# A nanobody against the hydroxylase YbiX

The target was the PKHD-type hydroxylase YbiX from a BD1-7 clade bacterium.

Target sequence: MEKQHKVNQPLEQPLTGNVPVDDAPEKFLRCLTLESGINAAQRAELIERIKTNWRDAAVSGCNDAGINKALRSTRLQWLLPEEFPDLYQQLWQLSEEANRHFQLSIHGMSTPLQLAWYSAETQDHFCWHTDIGPQLWHRKISLSIPLSDESDYEGGDLEFMFSEKIHRPTQTAGQAIVFPSFALHRVTPVTRGERVALVGWISGDEWC

Starting nanobody, numbered sequentially along the chain: EVQLVESGGGLVQAGGSLRLSCVASGITFNRFVMAWYRQPPGNERDWVATIVIRLTFYADSVKGRFTVSRDNAKNTLYLQMNSLEPEDTATYYCWDPNNDIWGQGTLVTVSS

Computed backbone of the complex, before any changes:
Amino acid sequence: MEKQHKVNQPLEQPLTGNVPVDDAPEKFLRCLTLESGINAAQRAELIERIKTNWRDAAVSGCNDAGINKALRSTRLQWLLPEEFPDLYQQLWQLSEEANRHFQLSIHGMSTPLQLAWYSAETQDHFCWHTDIGPQLWHRKISLSIPLSDESDYEGGDLEFMFSEKIHRPTQTAGQAIVFPSFALHRVTPVTRGERVALVGWISGDEWC
Amino acid sequence: EVQLVESGGGLVQAGGSLRLSCVASGITFNRFVMAWYRQPPGNERDWVATIVIRLTFYADSVKGRFTVSRDNAKNTLYLQMNSLEPEDTATYYCWDPNNDIWGQGTLVTVSS
Repeated sequence: MEKQHKVNQPLEQPLTGNVPVDDAPEKFLRCLTLESGINAAQRAELIERIKTNWRDAAVSGCNDAGINKALRSTRLQWLLPEEFPDLYQQLWQLSEEANRHFQLSIHGMSTPLQLAWYSAETQDHFCWHTDIGPQLWHRKISLSIPLSDESDYEGGDLEFMFSEKIHRPTQTAGQAIVFPSFALHRVTPVTRGERVALVGWISGDEWC
Repeated sequence: EVQLVESGGGLVQAGGSLRLSCVASGITFNRFVMAWYRQPPGNERDWVATIVIRLTFYADSVKGRFTVSRDNAKNTLYLQMNSLEPEDTATYYCWDPNNDIWGQGTLVTVSS
């Protein structure tokens, strides 16, 4: 007889004593590479857009919500759904395709899409992190879509710690790298050129 | 300010067991993202395990022998190490990846 499913219980109150844990299912120990449908013209337009208007990225954390370039040096622009309704629908459809594998609760995109720009000029990077945390436990699936052509930069590798060997998927312009939002990952320093990516987060029932 | 303190290391014979503790201070969470790393003598730090709230991930070399657990009331992460082998000899660290905070480490020595 299957045990009652308890992972959906509200965790609004602190648990006392030991918290039950489970080995992560195999389906969460990988990223997927999927065609995004974001064509070369769309990618060029988005790259030009961030280059004309950007801000320094902040990092999330329990002790610091401000800019900390030791942890992340990234230029970003938020893309609002009212301005980019077709792009939001494209990424939602992509997340539904990916979710056939992950089988997670998903129901929206509460965090806006982000253009993220990493420049060699400032050795831009993002240290090891997860996309979840305080105020962000609703993030279930993360998408990273390279917009820059592979020849336009060196470094800026997207790397994952699913096992003792660091996994580094090939970054191809227009192909989405899709992963569970709790996956520990980083962007290595860009050592030449410019790396621009479109990043999205899919909301669902909070991890518990 | 977040601080992590490991304890519980020591000398143990092969086949033995130890339980390491990592006490987090400066924050109170009902949810953790934390990792265990180890640094064998003269080598780089190697990933051992990660806990994301209630899900655990293990390096292949420790899977089945090591178990991560936590106690939210004590802000403490545990690493239960069973069936220890000499190659498990290392300084063990806990790590908060989202703040990039490491503990000071605790030495585990496994004798043959």

All structures and binding effects described here were predicted by a model, not measured in a laboratory.

## CDR2 and its neighboring loops

With T56E and D100I, binding was predicted to be much poorer. The binder's T56, in CDR2, had paired its backbone with target D22 and A24 and hydrogen-bonded to D23, while D100 in CDR3 lay against target L71. Glutamate beside those aspartates could be repelled, but the candidate could not be docked reliably, leaving the cause uncertain.

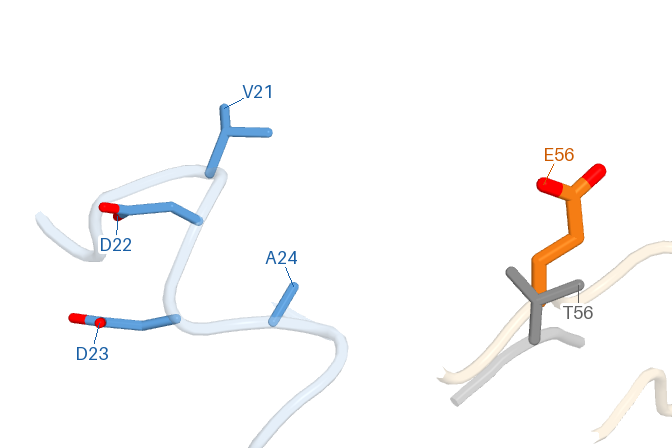
T56E beside target V21, D22, D23 and A24, with the old side chain gray, the new one orange and target residues blue. Each close-up shows one of several predicted models, with close polar atoms joined by dashes; the description keeps to bonds found in a majority of the models.

The computed effect of R31W, I53L and L55Y was positive, and this candidate became the working design. In CDR2, Y55 kept the leucine's contacts with target A24, F28 and F182 and added P25 and W207, a surface well suited to an aromatic ring. L53 traded target C208 for P14 and I132. In CDR1, W31 gave up the arginine's salt bridge to target E206 and only grazed L15, while the binder moved and brought its F32 against target I132, G133 and W137. Broader nonpolar packing may explain the gain, though no mutation was isolated.

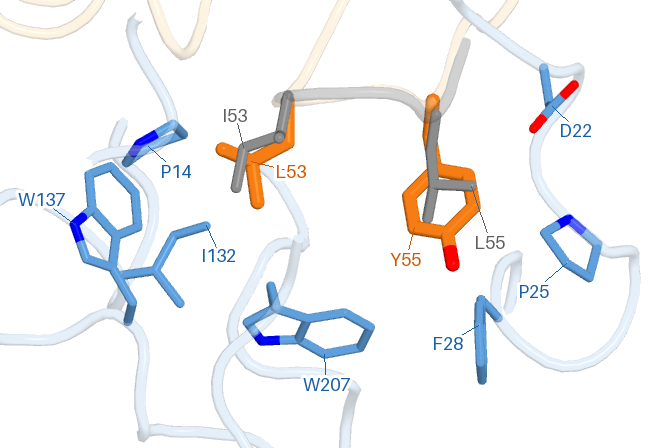
L55Y and I53L among target P14, P25, F28, I132, W137 and W207.

A candidate with R54M and D100F was expected to come out far behind the working design. Methionine in CDR2 preserved the backbone pairing with target D22 but could not supply the arginine's hydrogen bond to the backbone of target C208. The binder repositioned, and F100's new contacts with target V59, C62 and L71 apparently did not compensate.

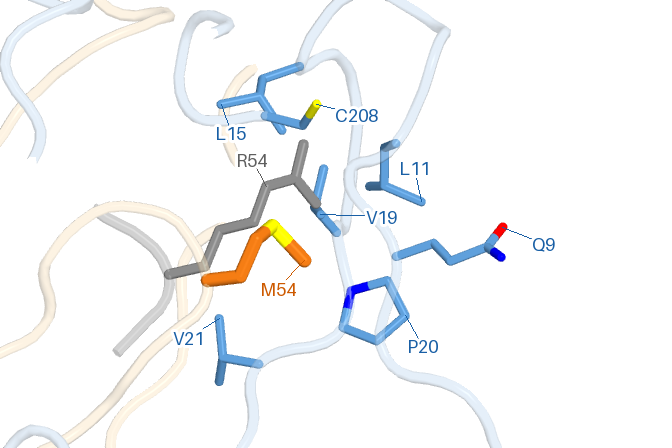
R54M near target L11, V19, V21 and C208.

Relative to the working design, the CDR2 combination I51G, L53F and Y58N was predicted to bind worse. Glycine lost the isoleucine's contact with target V21, and F53 exchanged target P14 for C208. N58 gained a hydrogen bond to target D23, but the binder's T56 lost its bonds to D23 and the D22 backbone. A flexible glycine may have loosened the loop.

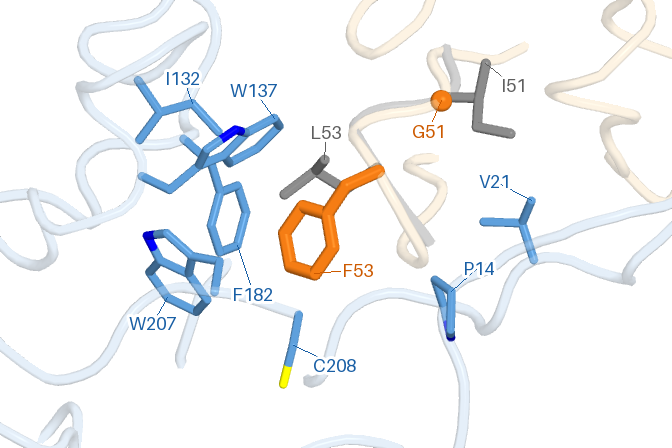
L53F and I51G with target P14, V21, I132, W137, W207 and C208.

The L53Q, R54L and N99Q changes were predicted to hurt binding badly. No trustworthy complex emerged, so only the old contacts offered clues. Glutamine put a polar group where L53 had met the target's hydrophobic I132, W137 and W207, and leucine could not reproduce R54's hydrogen bond to target C208. N99, in CDR3, had only brushed target L71.

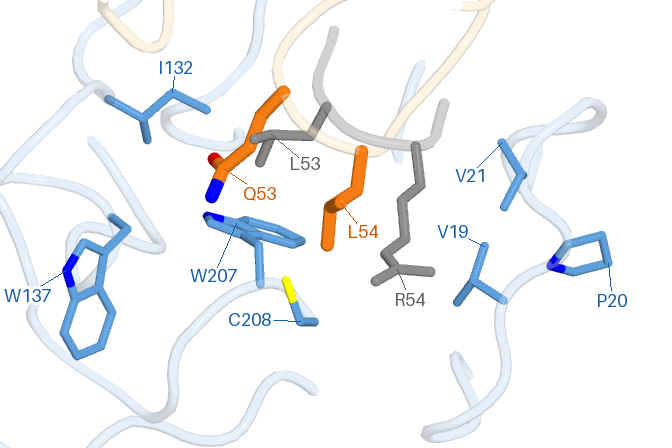
R54L and L53Q beside target V19, I132, W137, W207 and C208.

Carrying F57H and P97Y, the binder was severely impaired in predicted binding. F57 in CDR2 had rested against target A24, L29 and F182, whereas the smaller, more polar histidine made only glancing contacts. In CDR3, Y97 met target H129 and T130 instead of the proline's partner, L184. Weaker packing and a less constrained loop could both have contributed, and the binder settled differently.

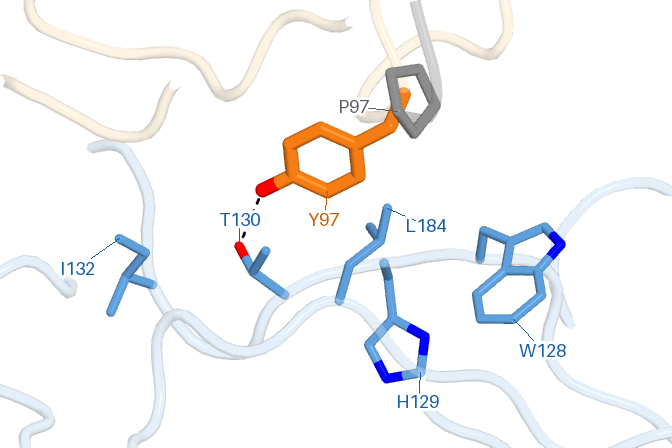
P97Y near target W128, H129, T130 and L184.

With R54E and A59D in CDR2, binding was expected to be poorer. E54 retained the backbone pairing with target D22 but lost hold of C208, and D59 lay against target K165 instead of E164. As the binder moved, its L53 left target W137 and its Y55 left W207. Both mutations added negative charge near acidic target loops, a plausible mismatch.

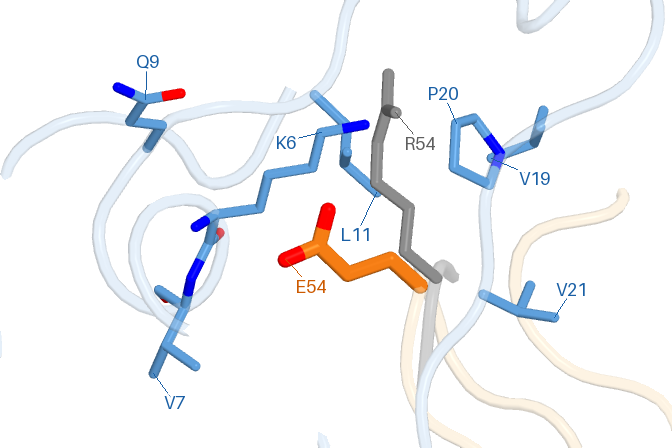
R54E near target Q9, L11, V19, P20 and V21.

## The aromatic contacts of the three CDRs

The modelled effect of Y55L and P97S was strongly negative. Returning to leucine kept target A24, P25, F28 and F182 and added V7, but forfeited W207. Serine only skimmed target L184, against which the proline had been seated. Both mutations removed a ring from a nonpolar contact, which may account for the loss.

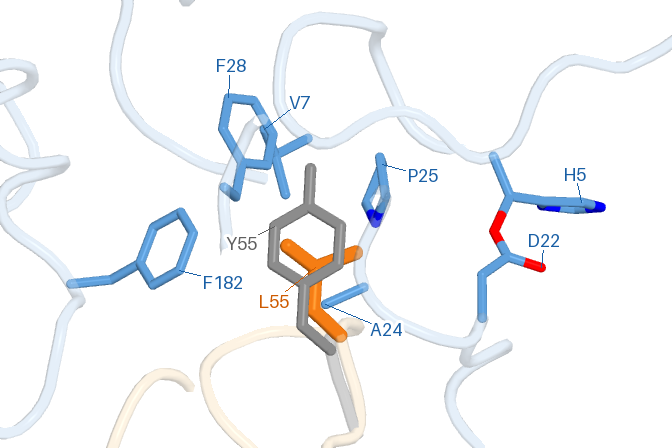
Y55L among target V7, A24, P25, F28 and F182.

If tested, F32Y, F57P and A59F would be expected to fall far behind the working design. Y32 lost target T130 and I132, P57 retained only L29 of the phenylalanine's partners, and F59 still met target E164. Proline lacks a backbone NH and may have distorted CDR2, since neighboring T56 lost hydrogen bonds to target D22 and D23.

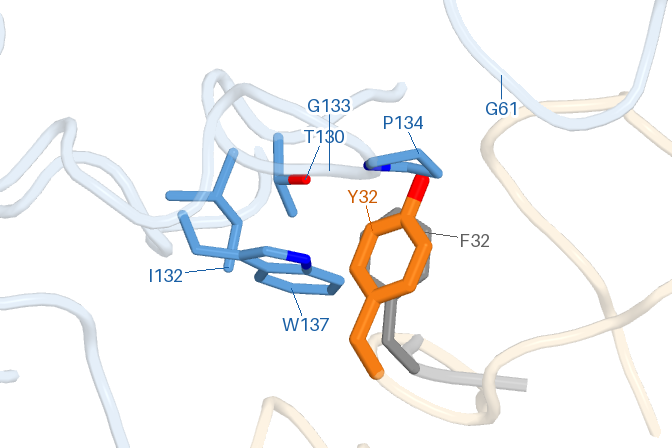
F32Y beside target T130, I132, G133, P134 and W137.

Compared with the working design, a candidate with F32Y, Y55L and N98S was predicted to bind worse. Y32 preserved most of the phenylalanine's contacts, but L55 lost target P25, F28 and W207 while picking up V7. In CDR3, serine reduced the asparagine's already light contacts to target L71 alone. Thinner packing at binder position 55 was a plausible cause.

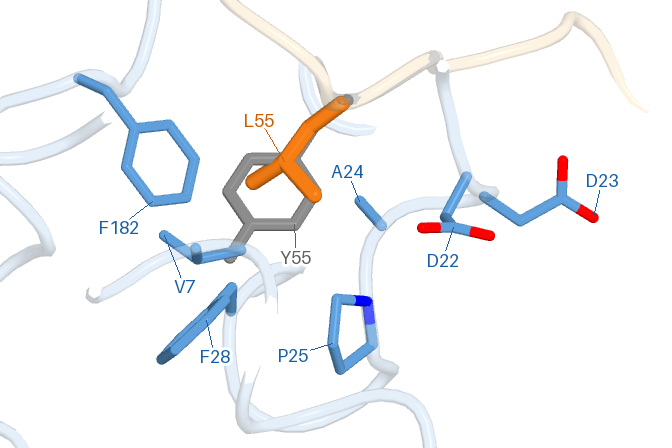
Y55L with target V7, A24, P25, F28 and F182.

The CDR3 changes W95F and N99Q were computed to hurt binding greatly. W95 had leaned on target W128, whereas the smaller phenylalanine found no consistent partner. Q99 grazed target L71 just as the asparagine had. This pointed toward a need for the indole's reach, although the mutations were not separated.

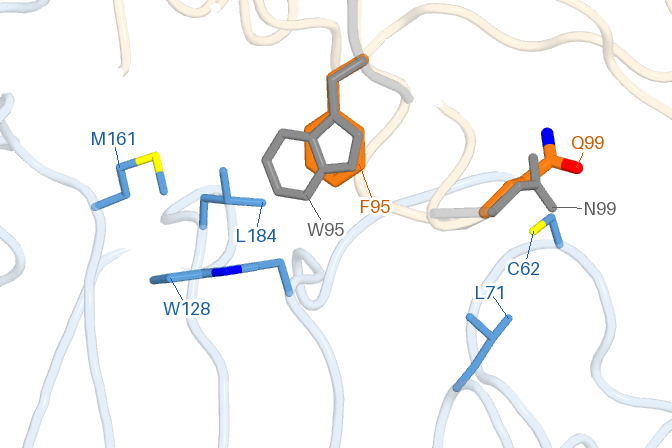
W95F and N99Q near target L71, W128, M161 and L184.

Carrying F32Y and Y55R, the binder was predicted to be greatly impaired. The model could not place it with confidence, so the new contacts were unknown. Arginine would have brought a charge to the nonpolar patch of target P25, F28, F182 and W207, while Y32 added a hydroxyl near target I132 and W137.

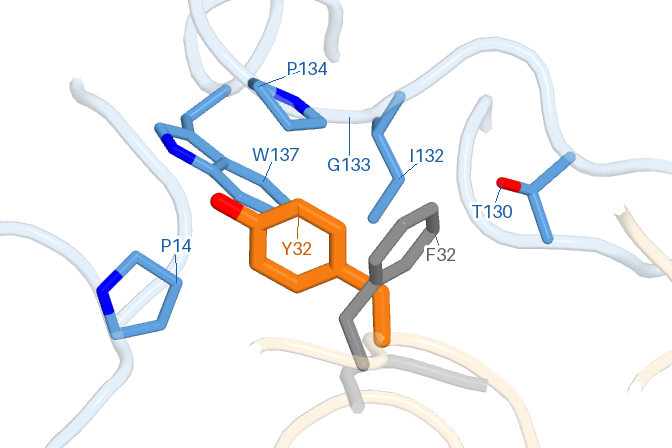
F32Y laid onto the earlier design's pose, beside target T130, I132, G133, P134 and W137.

With F32L, Y55L and N99T, modelled binding was much poorer. L32 made no lasting contact with the target's T130–W137 stretch, and L55 lost target A24, F28 and W207 while gaining V7. T99 remained at the fringe of target L71. Packing thus diminished in both CDR1 and CDR2, with little to replace it.

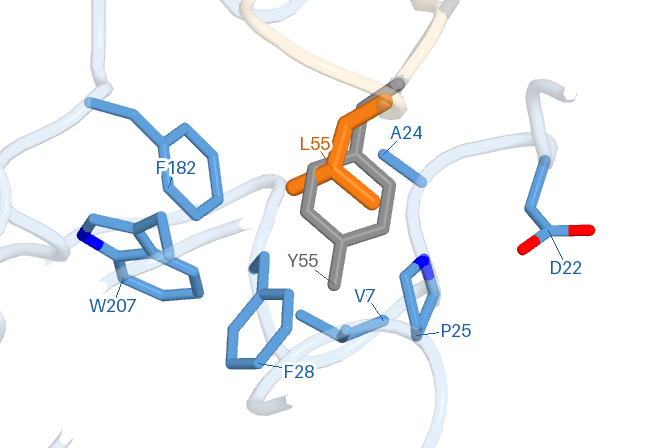
Y55L near target V7, A24, P25, F28, F182 and W207.

The predicted effect of R54K and Y55H was sharply negative. Lysine kept the positive charge and still touched target C208, yet lost the hydrogen bond to its backbone. Histidine kept a ring but no longer reached target F28 or W207. Charge and aromaticity alone seemed insufficient, perhaps because side-chain size and shape also mattered.

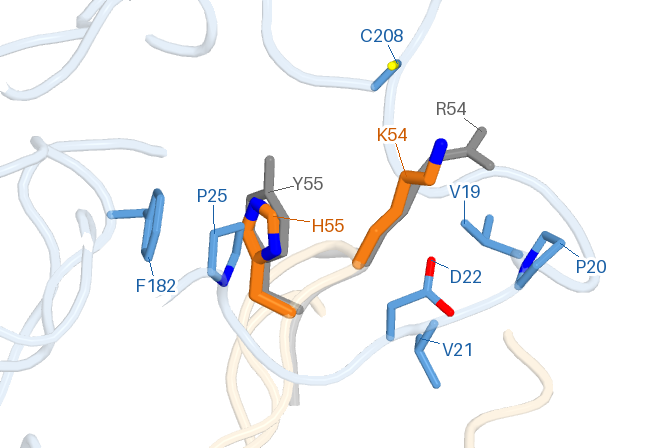
Y55H and R54K with target V19, D22, P25, F182 and C208.

## The flanks of the interface and the CDR2 tip

A candidate with N30E and F57Y was expected to come out ahead, and it became the working design. Y57 stayed against target A24 and L29, exchanged F182 for F162, and hydrogen-bonded to the M161 backbone, presumably through its added hydroxyl. In CDR1, E30 settled against target P134, where the asparagine had only brushed L15 and C62. Either could have helped. The binder's L53 lost target P14, as in many poorer candidates, so that contact appeared dispensable.

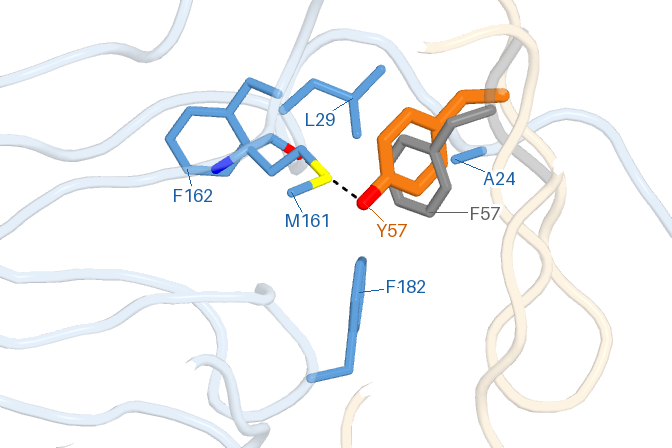
F57Y among target A24, L29, M161, F162 and F182.

Relative to that working design, a candidate with the CDR1 pair T28A and F32A was predicted to bind better, and both mutations were carried forward. A28 reached target P134, whereas the threonine had lacked a steady partner. A32 surrendered the phenylalanine's contacts with target I132, G133 and W137, but the binder reseated itself with W31 against target G133, P134 and W137. Removing the ring may have made room for the tryptophan, which the bulkier tyrosine and leucine had not been seen to do.

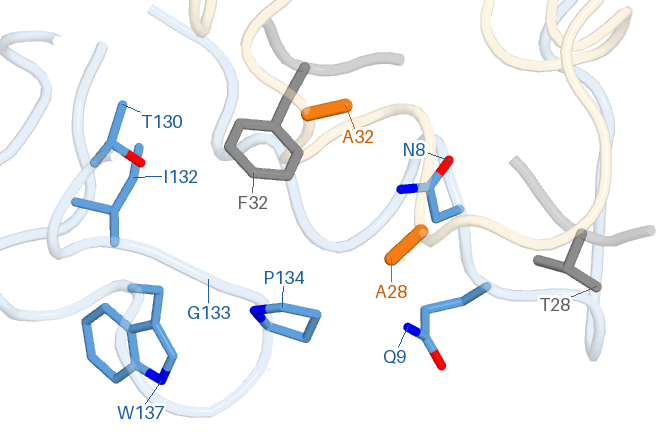
F32A and T28A near target T130, I132, G133, P134 and W137.

The V52A and R54Y changes were predicted to hurt binding severely, and the working design was kept. Alanine lost the valine's contact with target F182. R54 had by then formed a salt bridge with target D22 alongside its backbone pairing and its bond to C208; tyrosine lost all of these and merely grazed target I132 and W137. The binder was displaced, suggesting that CDR2 had lost its anchorage.

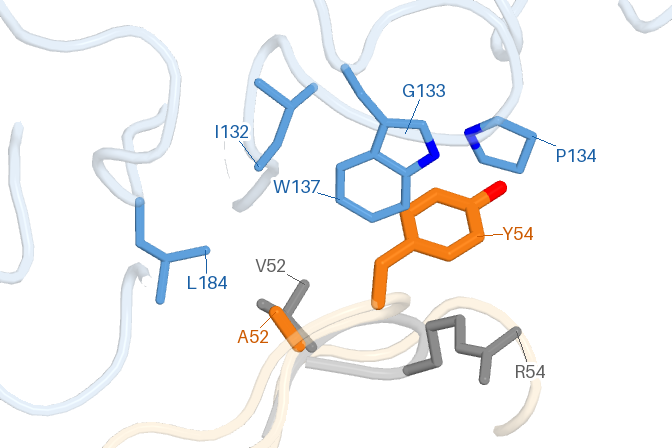
R54Y and V52A, with the old binder laid onto the new pose, near target I132, W137 and L184.

## What the target asks of a binder

The best design overall carried T28A, N30E, R31W, F32A, I53L, L55Y and F57Y. It was predicted to bind far better than the starting nanobody, with a confidently modelled interface.

Final sequence: EVQLVESGGGLVQAGGSLRLSCVASGIAFEWAVMAWYRQPPGNERDWVATIVLRYTYYADSVKGRFTVSRDNAKNTLYLQMNSLEPEDTATYYCWDPNNDIWGQGTLVTVSS

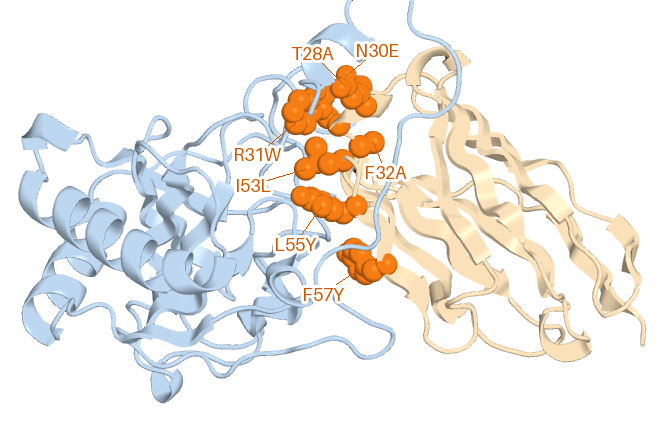
The final complex, with the target pale blue, the binder pale orange and side chains that differ from the start as orange spheres.

Because mutations always came in groups, the preferences at single positions remained inferences. The predictions favored an interface centered on CDR2, with binder positions 54 and 56 pairing their backbones with target D22 and A24. They favored arginine at 54, engaging target D22 and C208, and threonine at 56. Around these belonged hydrophobic V52 and L53, against target F182, I132 and W207. Tyrosine suited both 55, covering target P25, F28, F182 and W207, and 57, reaching the target's M161 backbone.

In CDR1, the predictions favored W31 against target G133, P134 and W137, accompanied by alanines at 28 and 32. In CDR3, they favored keeping W95 and P97 against the target surface of W128, M161 and L184.

They disfavored candidates that replaced the binder's R54, even with lysine, put a smaller or charged side chain at 55, or shrank W95. Acidic residues at binder positions 54, 56 and 59, glycine at 51, and histidine or proline at 57 likewise appeared only in candidates with poorer predicted binding.